# Nanobody mutations against an ImmA/IrrE family metallo-endopeptidase

The target is an ImmA/IrrE family metallo-endopeptidase from Actinomycetes: MTMTMKRQGAMMQTIGRAYDPYEHARALGVKVVYRKLRTANGLWIPDLNTICLQTRMRSIHERSVLTHEIGHVWLGHTDATPRQEVQADRWASRKLIDFTELRRAAALTDDPGIWCHELNVSAKLLSRYMSDSRAS

The starting nanobody, numbered sequentially rather than by an antibody scheme, is: DVQLQESGGGLVQAGGSLRLSCAASGSRLIDYANGWWRQAPGKEREFVARILPSGSTRLADSVKGRFTISIDSAENTLALQMNRLKPEDTAVYYCFAFSSRLYWGQGTQVTVSS

A model of the two together, with the target as the first chain:
């Protein structure tokens, strides 16, 4: 899965890796800051080009929350409508969940909690992915 | 898996213009977030501009009003039009494409003489 190129003075190839939402936000020039948030673990503020993340969020879920907020950026969302929240979850689930890896985990256990752990993804995004896969 | 190749860099006098181009192969740029970063000697890379699949653009404050970013989907190229260039715009300019992985071009040198 990870590709490493060994060449001297030659063309550099991109090393393949799992999706990295911190790298993505940075590449897009989006500022990521940590703040106390009353009702959410993440917030996209378009006017400030800033994603705010909850300061005391459990680390296991931060990757999923940040990816969700990048979904708002990618999709051009400027409001917080229920439809836009579903769209951001759908986008994030597709970035974080690889079908082959999910199938492999599901072959080993029926416990969705273990799938979340193995895929390093929140239950919310896994549920979104499963719902969308069934519909298609 | 997209490969990116920048062109259009060079030496230009302050107040001049350059148009950078980034040709892509392997995938269609319209399905990616695309943009430009730059790196001056001894400095960290600096965000310049990006364009999203939605068509949304953002430019760094230091280049707003002078630079324009666009995609030609038929030619599968990303462009950065740079007008009213200043010596502080001197840098290596890198294009990028990002959907699930970040891909960088090799960079093209822009030198703005006073």
């Amino acid at each position: 899965m990870t590709m490493t190129m060994k060449r001297q003075g030659a063309m550099m190839q991109t090393i393949g890796r799992a999706y990295d939402p911190y790298e993505h936000a940075r590449a897009l020039g989006v500022k990521v800051v940590y703040r106390k948030l009353r009702t959410a673990n993440g917030l996209w503020i378009p006017d400030l080009n800033t994603i705010c993340l909850q300061t005391r969020m459990r680390s296991i879920h931060e990757r999923s929350v940040l990816t969700h907020e990048i979904g708002h950026v990618w999709l051009g969302h400027t409001d917080a409508t229920p439809r836009q929240e579903v769209q951001a979850d759908r986008w994030a689930s597709r970035k974080l969940i690889d079908f082959t890896e999910l199938r492999r985990a599901a072959a080993l256990t029926d416990d969705p909690g273990i799938w979340c752990h193995e895929l390093n993804v929140s239950a919310k995004l896994l549920s979104r992915y499963m719902s969308d896969s069934r519909a298609s | 898996d997209v490969q990116l190749q920048e062109s259009g860099g060079g030496l230009v006098q302050a107040g001049g213009s350059l148009r950078l181009s980034c040709a892509a192969s392997g995938s269609r740029l319209i399905d990616y977030a695309n943009g430009w970063w730059r790196q001056a000697p001894g400095k960290e890379r600096e965000f310049v501009a990006r364009i999203l699949p939605s068509g949304s653009t953002r430019l760094a404050d230091s280049v707003k009003g002078r630079f324009t970013i666009s995609i030609d989907s038929a030619e599968n190229t990303l462009a950065l039009q740079m007008n009213r260039l200043k010596p502080e715009d001197t840098a290596v300019y890198y294009c990028f494409a990002f959907s699930s992985r970040l891909y960088w071009g090799q960079g093209t040198q822009v030198t703005v003489s006073s």

All structures and effects on binding described here are computed predictions, not measurements.

## CDR1 near the target's Trp74

If the binder carried Tyr32Glu, would its binding get stronger? No, it is predicted to weaken instead. Tyrosine and glutamate both only graze the target's Trp74, and the losses come elsewhere: the binder's Leu52, Phe98 and Ser99 give up contacts with the target's Leu28, Ala27 and Lys95, respectively. The aromatic ring may help support the binder's loops. The starting sequence remains the working design.

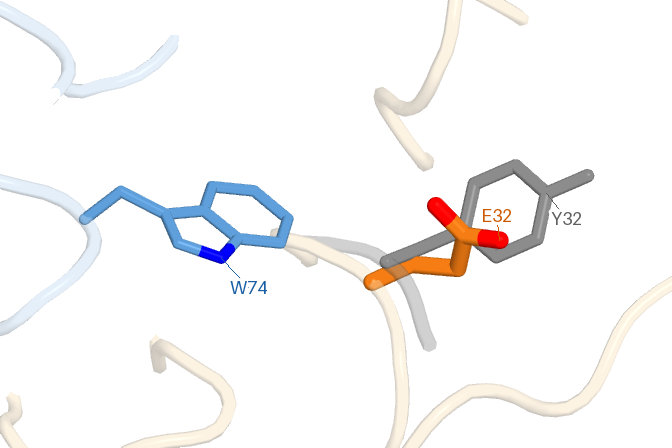
Tyr32Glu near the target's Trp74, with the old side chain in gray, the new one in orange and target residues in blue. In every panel, a dashed line is a polar contact in that particular model; the text goes by what most predictions agree on, which may be fewer bonds.

## CDR2 and CDR3 around the target's Ala27 and Leu28

Where does the Arg50Pro/Phe98Trp candidate land relative to the working design? Far below it, by prediction. In the working design, Arg50 in CDR2 rests against the target's Leu28, while Phe98 in CDR3 covers the target's Tyr19, Glu23, His24 and Ala27. The candidate has no reliable placement on the target. Proline could distort the backbone and tryptophan could crowd the site, but their effects cannot be separated.

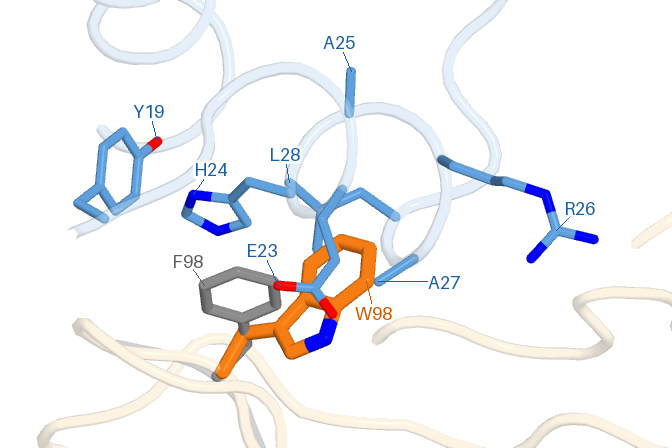
Phe98Trp, with the candidate overlaid on the working design's pose, near target residues including Tyr19, Glu23, His24 and Ala27.

Suppose Tyr103Trp were introduced into CDR3. What would happen to binding? It would probably weaken sharply. Tyr103 has no consistent contact with the target, yet with tryptophan there the modelled complex becomes uncertain. The contacts do not explain this, though a larger ring might disturb the base of the loop.

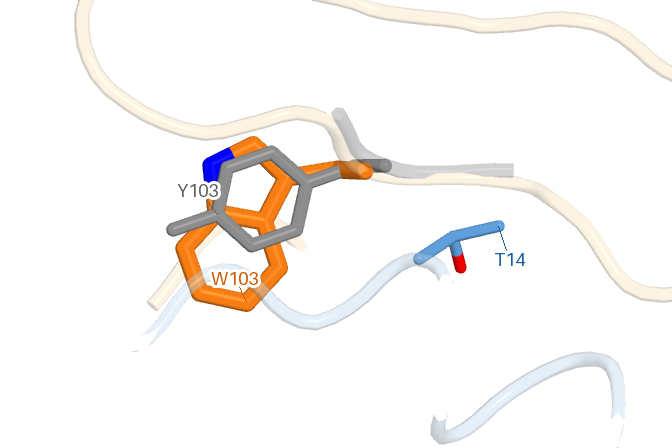
Tyr103Trp with the target's Thr14.

True or false: Leu52Ile would cost the binder some of its binding. True, the predicted loss is large. Leu52 in CDR2 lies against the target's Leu28 and Val73, a hydrophobic pair well suited to leucine, and the isoleucine candidate finds no convincing fit. Isoleucine is the same size but branches closer to the backbone, so shape probably matters here as well as hydrophobicity.

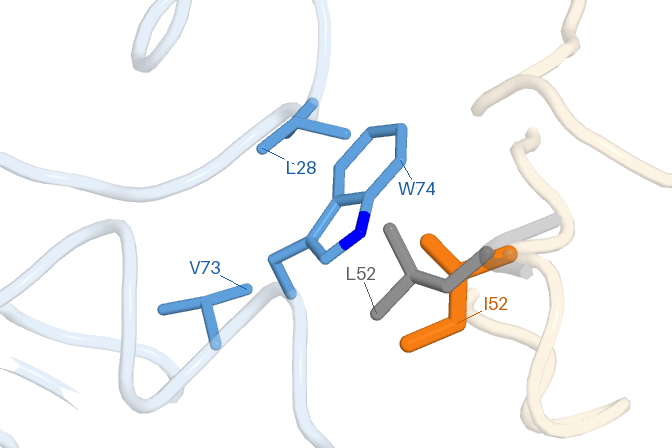
Leu52Ile with the target's Leu28, Val73 and Trp74.

## CDR3 between the target's His24 and Lys95

If the binder carried Phe96Trp/Phe98Tyr, would it hold the target more tightly? No, its predicted binding is far weaker. Both new rings keep the old contacts, including those of position 96 with the target's Ala27 and Leu28. Tyr98 even adds hydrogen bonds to the target's Glu23 and Asp20 backbone, and the binder's Arg50 gains one to the Leu28 backbone.

However, the binder shifts, its Leu52 leaving the target's Leu28 and its Leu102 leaving Ala27. The extra bulk may upset the packing by more than the new bonds repay.

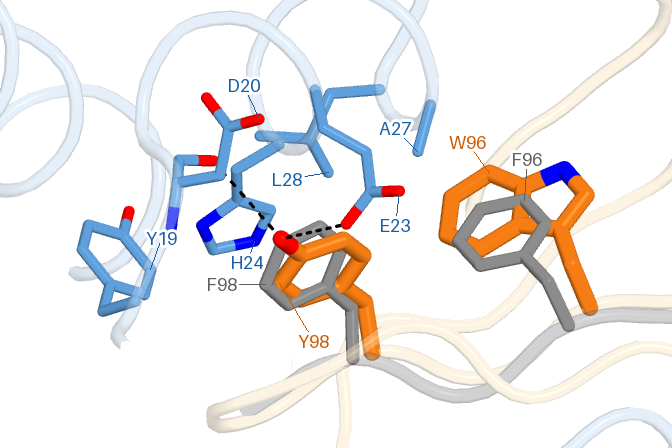
Phe96Trp/Phe98Tyr with the target's Tyr19, Asp20, Glu23, His24, Ala27 and Leu28.

Where does Phe96Leu/Phe98Leu stand against the working design? It is predicted to fall far below it. Both rings that lie over the target's Ala27 give way to smaller aliphatic side chains, and no dependable binding arrangement emerges. Leucine may fail to reproduce a flat packing surface at one position or the other, but the pair does not reveal which.

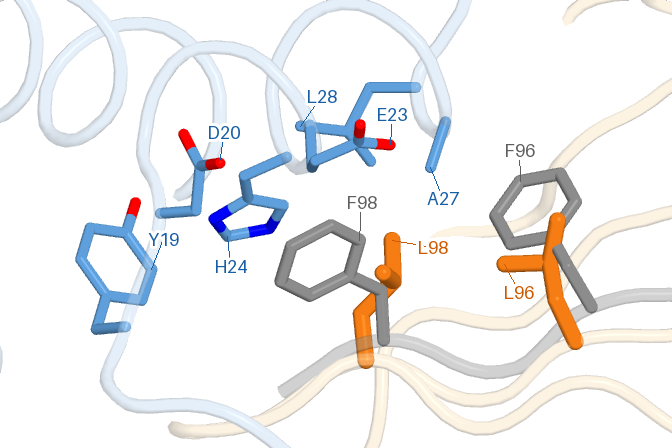
Phe96Leu/Phe98Leu with target residues including Tyr19, His24, Ala27 and Leu28.

Suppose the binder took on Leu102Ile. How would binding respond? It would probably become much weaker. Leu102 sits against the target's Glu23 and Ala27, whereas the isoleucine candidate cannot be positioned with confidence. As at position 52, moving the branch toward the backbone may spoil a close fit.

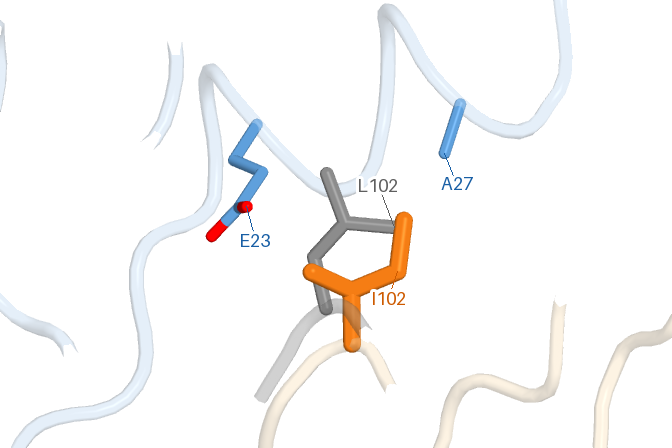
Leu102Ile with the target's Glu23 and Ala27.

True or false: Ser99Asp would cost the binder some of its grip. True, much of the predicted binding is lost. Ser99 hydrogen-bonds to the target's Lys95 through both its backbone and its side chain. Aspartate might seem a natural partner for lysine, but the candidate yields no trustworthy complex. The cause is unclear, although a negative charge might disturb the local loop geometry.

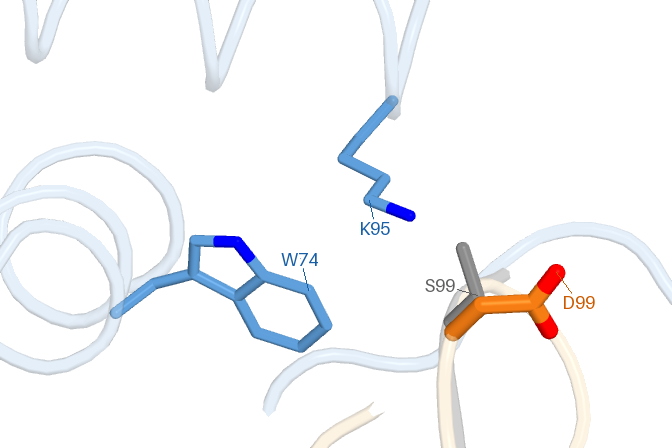
Ser99Asp with the target's Trp74 and Lys95.

If the binder carried Phe98Thr/Ser99Arg, would its binding get stronger? Yes, it is predicted to, and this candidate becomes the working design. Thr98 trades phenylalanine's broad coverage for packing and a hydrogen bond with the target's His24. Arg99 loses serine's side-chain bond to the target's Lys95, keeps the backbone one and reaches the target's Trp74.

The binder settles into a different position, where its Ser100 also bonds to Lys95. A small polar partner may suit the His24 imidazole better than a ring does, but this candidate alone cannot divide the credit between the mutations.

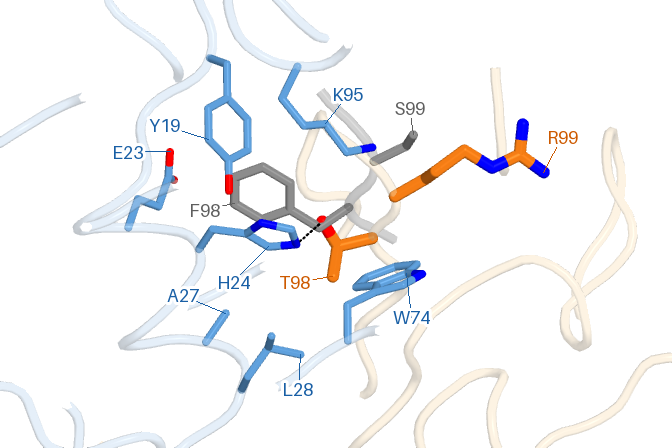
Phe98Thr/Ser99Arg with target residues including His24, Ala27, Trp74 and Lys95.

## CDR2 and CDR1 near the target's Asn49 and Trp74

Where does Arg58Lys land relative to the working design? About on par in predicted binding, so Arg58 stays. Lysine at this CDR2 position still leans on the target's Asn49 but drops arginine's hydrogen bond to the target's Pro46 backbone. Meanwhile, the binder's Arg50 gains a bond to Asn49. Either the changes balance or the Pro46 bond contributes little.

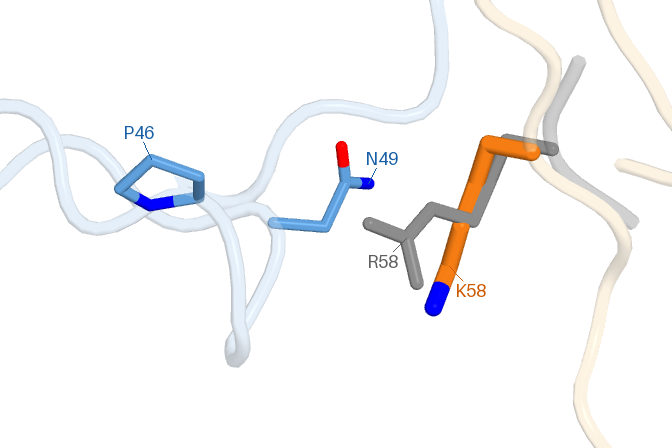
Arg58Lys with the target's Pro46 and Asn49.

Suppose Ala33Gly were introduced into CDR1. What would happen to binding? It would likely improve, and the mutation joins the working design. Alanine's methyl group presses on the target's Trp74, which glycine scarcely reaches. The binder's Leu52 now meets that ring, and its Arg50 gains hydrogen bonds to the target's Asn49 and Leu28 backbone, although Arg58 loses its bond to the target's Pro46. Removing the methyl group may give CDR2 room to seat better.

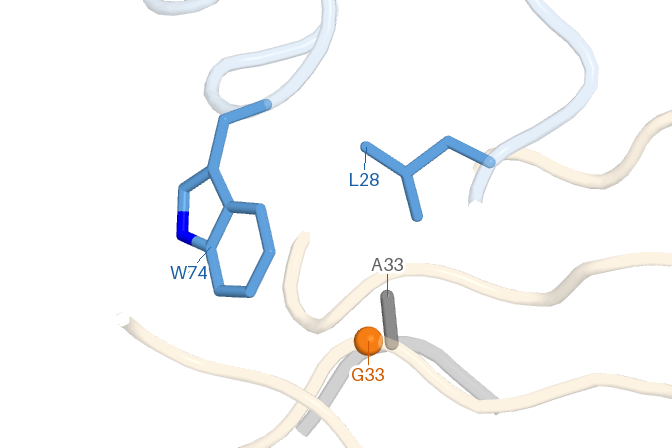
Ala33Gly with the target's Leu28 and Trp74.

True or false: Asp31Arg would cost the binder some of its binding. False, predicted binding is retained without a clear gain, so Asp31 stays. Both side chains make only glancing contact with the target's Trp74, which probably explains why reversing the charge matters so little. The binder's Arg58 regains its bond to the target's Pro46 backbone, to no evident benefit.

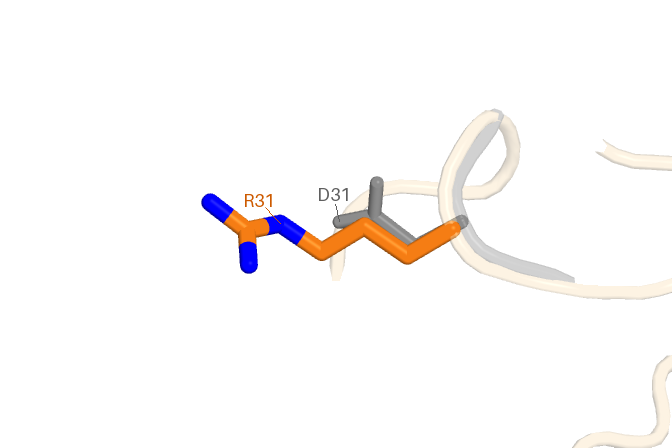
Asp31Arg, with no target residue close enough to be drawn.

## CDR3 beside the target's Lys95

If the binder carried Ser100Gln, would its binding get stronger? No, it is expected to stay about the same, and the mutation is not kept. Serine hydrogen-bonds to the target's Lys95, while the longer glutamine bonds to that residue's backbone and lies against the target's Tyr19. The binder's Leu52 gains contact with the target's Leu28, but its Thr98 loses the bond to His24. These changes may offset each other.

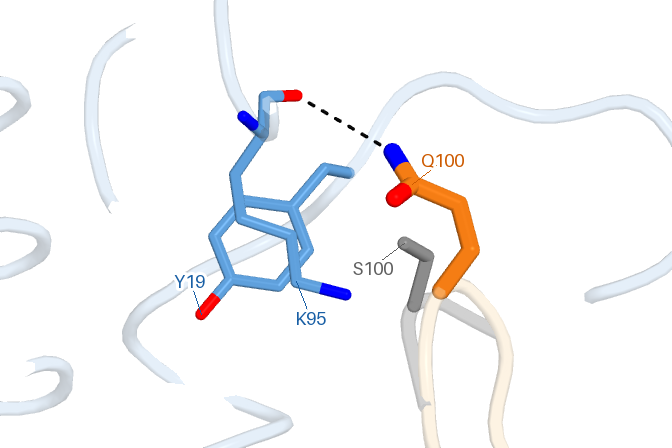
Ser100Gln with the target's Tyr19 and Lys95.

How does the Ser100Thr candidate compare with the working design? It is predicted to be level with it, so serine stays. Threonine retains a hydroxyl and the bond to the target's Lys95, while adding contact with the target's Tyr19. As with glutamine, reaching that ring brings no clear advantage, which suggests that a polar link to Lys95 is enough here.

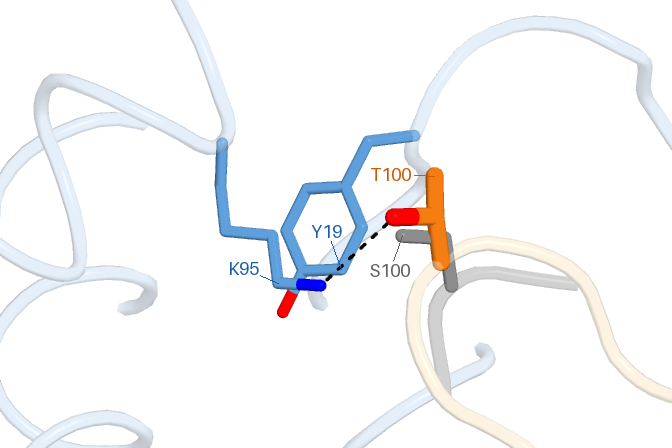
Ser100Thr with the target's Tyr19 and Lys95.

Suppose Arg99Ser restored the original residue. What would happen to binding? Probably little change at all, and Arg99 is retained. Serine gives up arginine's contact with the target's Trp74 but keeps the backbone bond to Lys95, and the binder's Arg58 again bonds to the target's Pro46. Arginine's side chain thus appears dispensable. That points to Thr98 as the likelier source of the earlier paired gain, with the caveat that Gly33 is now present too.

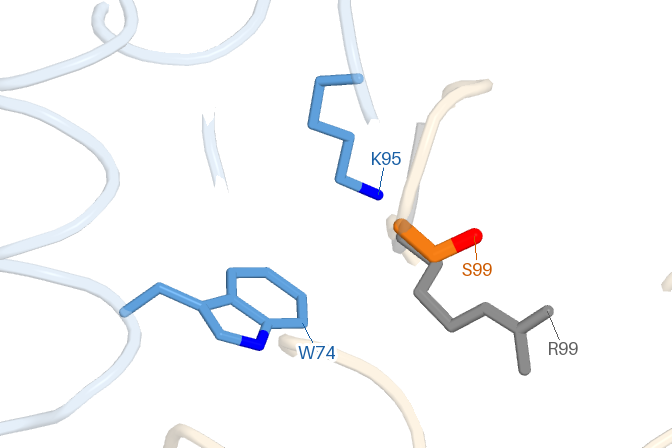
Arg99Ser with the target's Trp74 and Lys95.

## CDR2 from the target's Trp74 to Asn49

True or false: Pro53Asp/Ser54Gly would cost the binder some of its binding. True, and the predicted loss is severe. Pro53 rests on the target's Trp74, while Ser54 skims the target's Trp74, Leu75 and Gly76. With both replaced, the binder has no well-defined place on the target. The pair puts a charge beside a hydrophobic surface and probably loosens the loop, and either effect could be responsible.

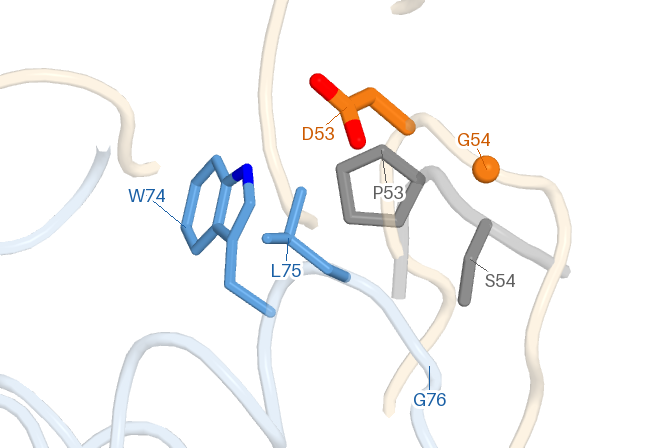
Pro53Asp/Ser54Gly with the target's Trp74, Leu75 and Gly76.

If the binder carried Arg50Tyr, would its binding get stronger? No, it is predicted to weaken greatly. Arg50 now lies along the target's Leu28 and hydrogen-bonds to both that residue's backbone and the target's Asn49. The tyrosine candidate produces no credible docked structure. A rigid ring probably cannot match arginine's flexible stem and multiple hydrogen-bond donors, which proline in the earlier pair also lacks.

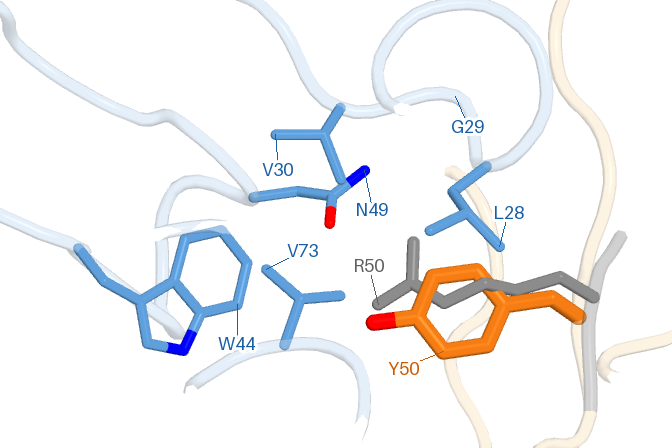
Arg50Tyr with target residues including Leu28, Gly29, Trp44 and Asn49.

Where does Arg58Tyr land relative to the working design? Above it in predicted binding, and the mutation is kept. Tyrosine lies against the target's Asn49 just as arginine does, while the binder's Arg99 loses contact with the target's Trp74. The contacts alone do not explain the gain. A flat ring may sit more steadily against the asparagine amide than flexible arginine or lysine can.

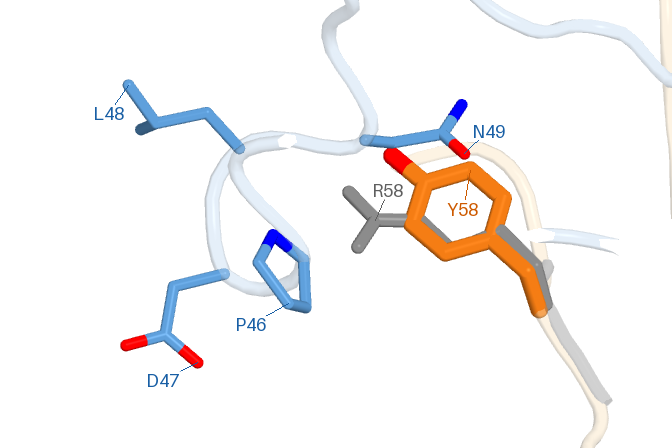
Arg58Tyr with the target's Pro46, Asp47, Leu48 and Asn49.

## The whole interface

Which design comes out best overall? The one carrying Ala33Gly/Arg58Tyr/Phe98Thr/Ser99Arg, which has a confidently modelled interface and is predicted to bind far better than the starting nanobody.

Its sequence is: DVQLQESGGGLVQAGGSLRLSCAASGSRLIDYGNGWWRQAPGKEREFVARILPSGSTYLADSVKGRFTISIDSAENTLALQMNRLKPEDTAVYYCFATRSRLYWGQGTQVTVSS

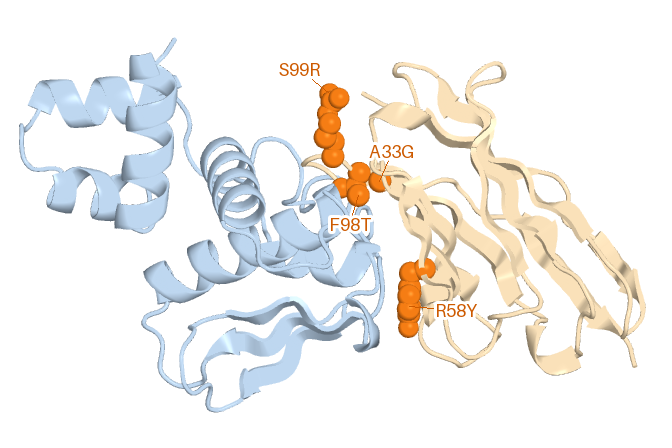
The final complex, with the target in pale blue, the binder in pale orange and side chains that differ from the start as orange spheres.

What does this target want from a binder? The predictions favor close hydrophobic packing around the target's Ala27 and Leu28, supplied by the binder's Phe96 and Leu102 and the framework residues Trp37 and Phe47. Trp37 also hydrogen-bonds to the Ala27 backbone, though neither framework residue is varied here. Over the target's Val73 and Trp74, they favor Leu52 and Pro53, with glycine at binder position 33 apparently leaving room.

Around this packing, the predictions favor Arg50 linking the target's Leu28 backbone and Asn49, a tyrosine at binder position 58 against Asn49, and probably a small polar Thr98 facing the target's His24. The target's Lys95 is held by the backbone of binder position 99, which accepts serine or arginine, and by a polar residue at 100, which can be serine, threonine or glutamine.

The predictions argue against isoleucine at binder positions 52 and 102, glutamate at 32, tyrosine at 50, aspartate at 99 and tryptophan at 103. The paired mutations Arg50Pro/Phe98Trp, Phe96Trp/Phe98Tyr, Phe96Leu/Phe98Leu and Pro53Asp/Ser54Gly are also best avoided. Overall, they favor side chains that fit closely, and extra contacts alone do not ensure stronger predicted binding.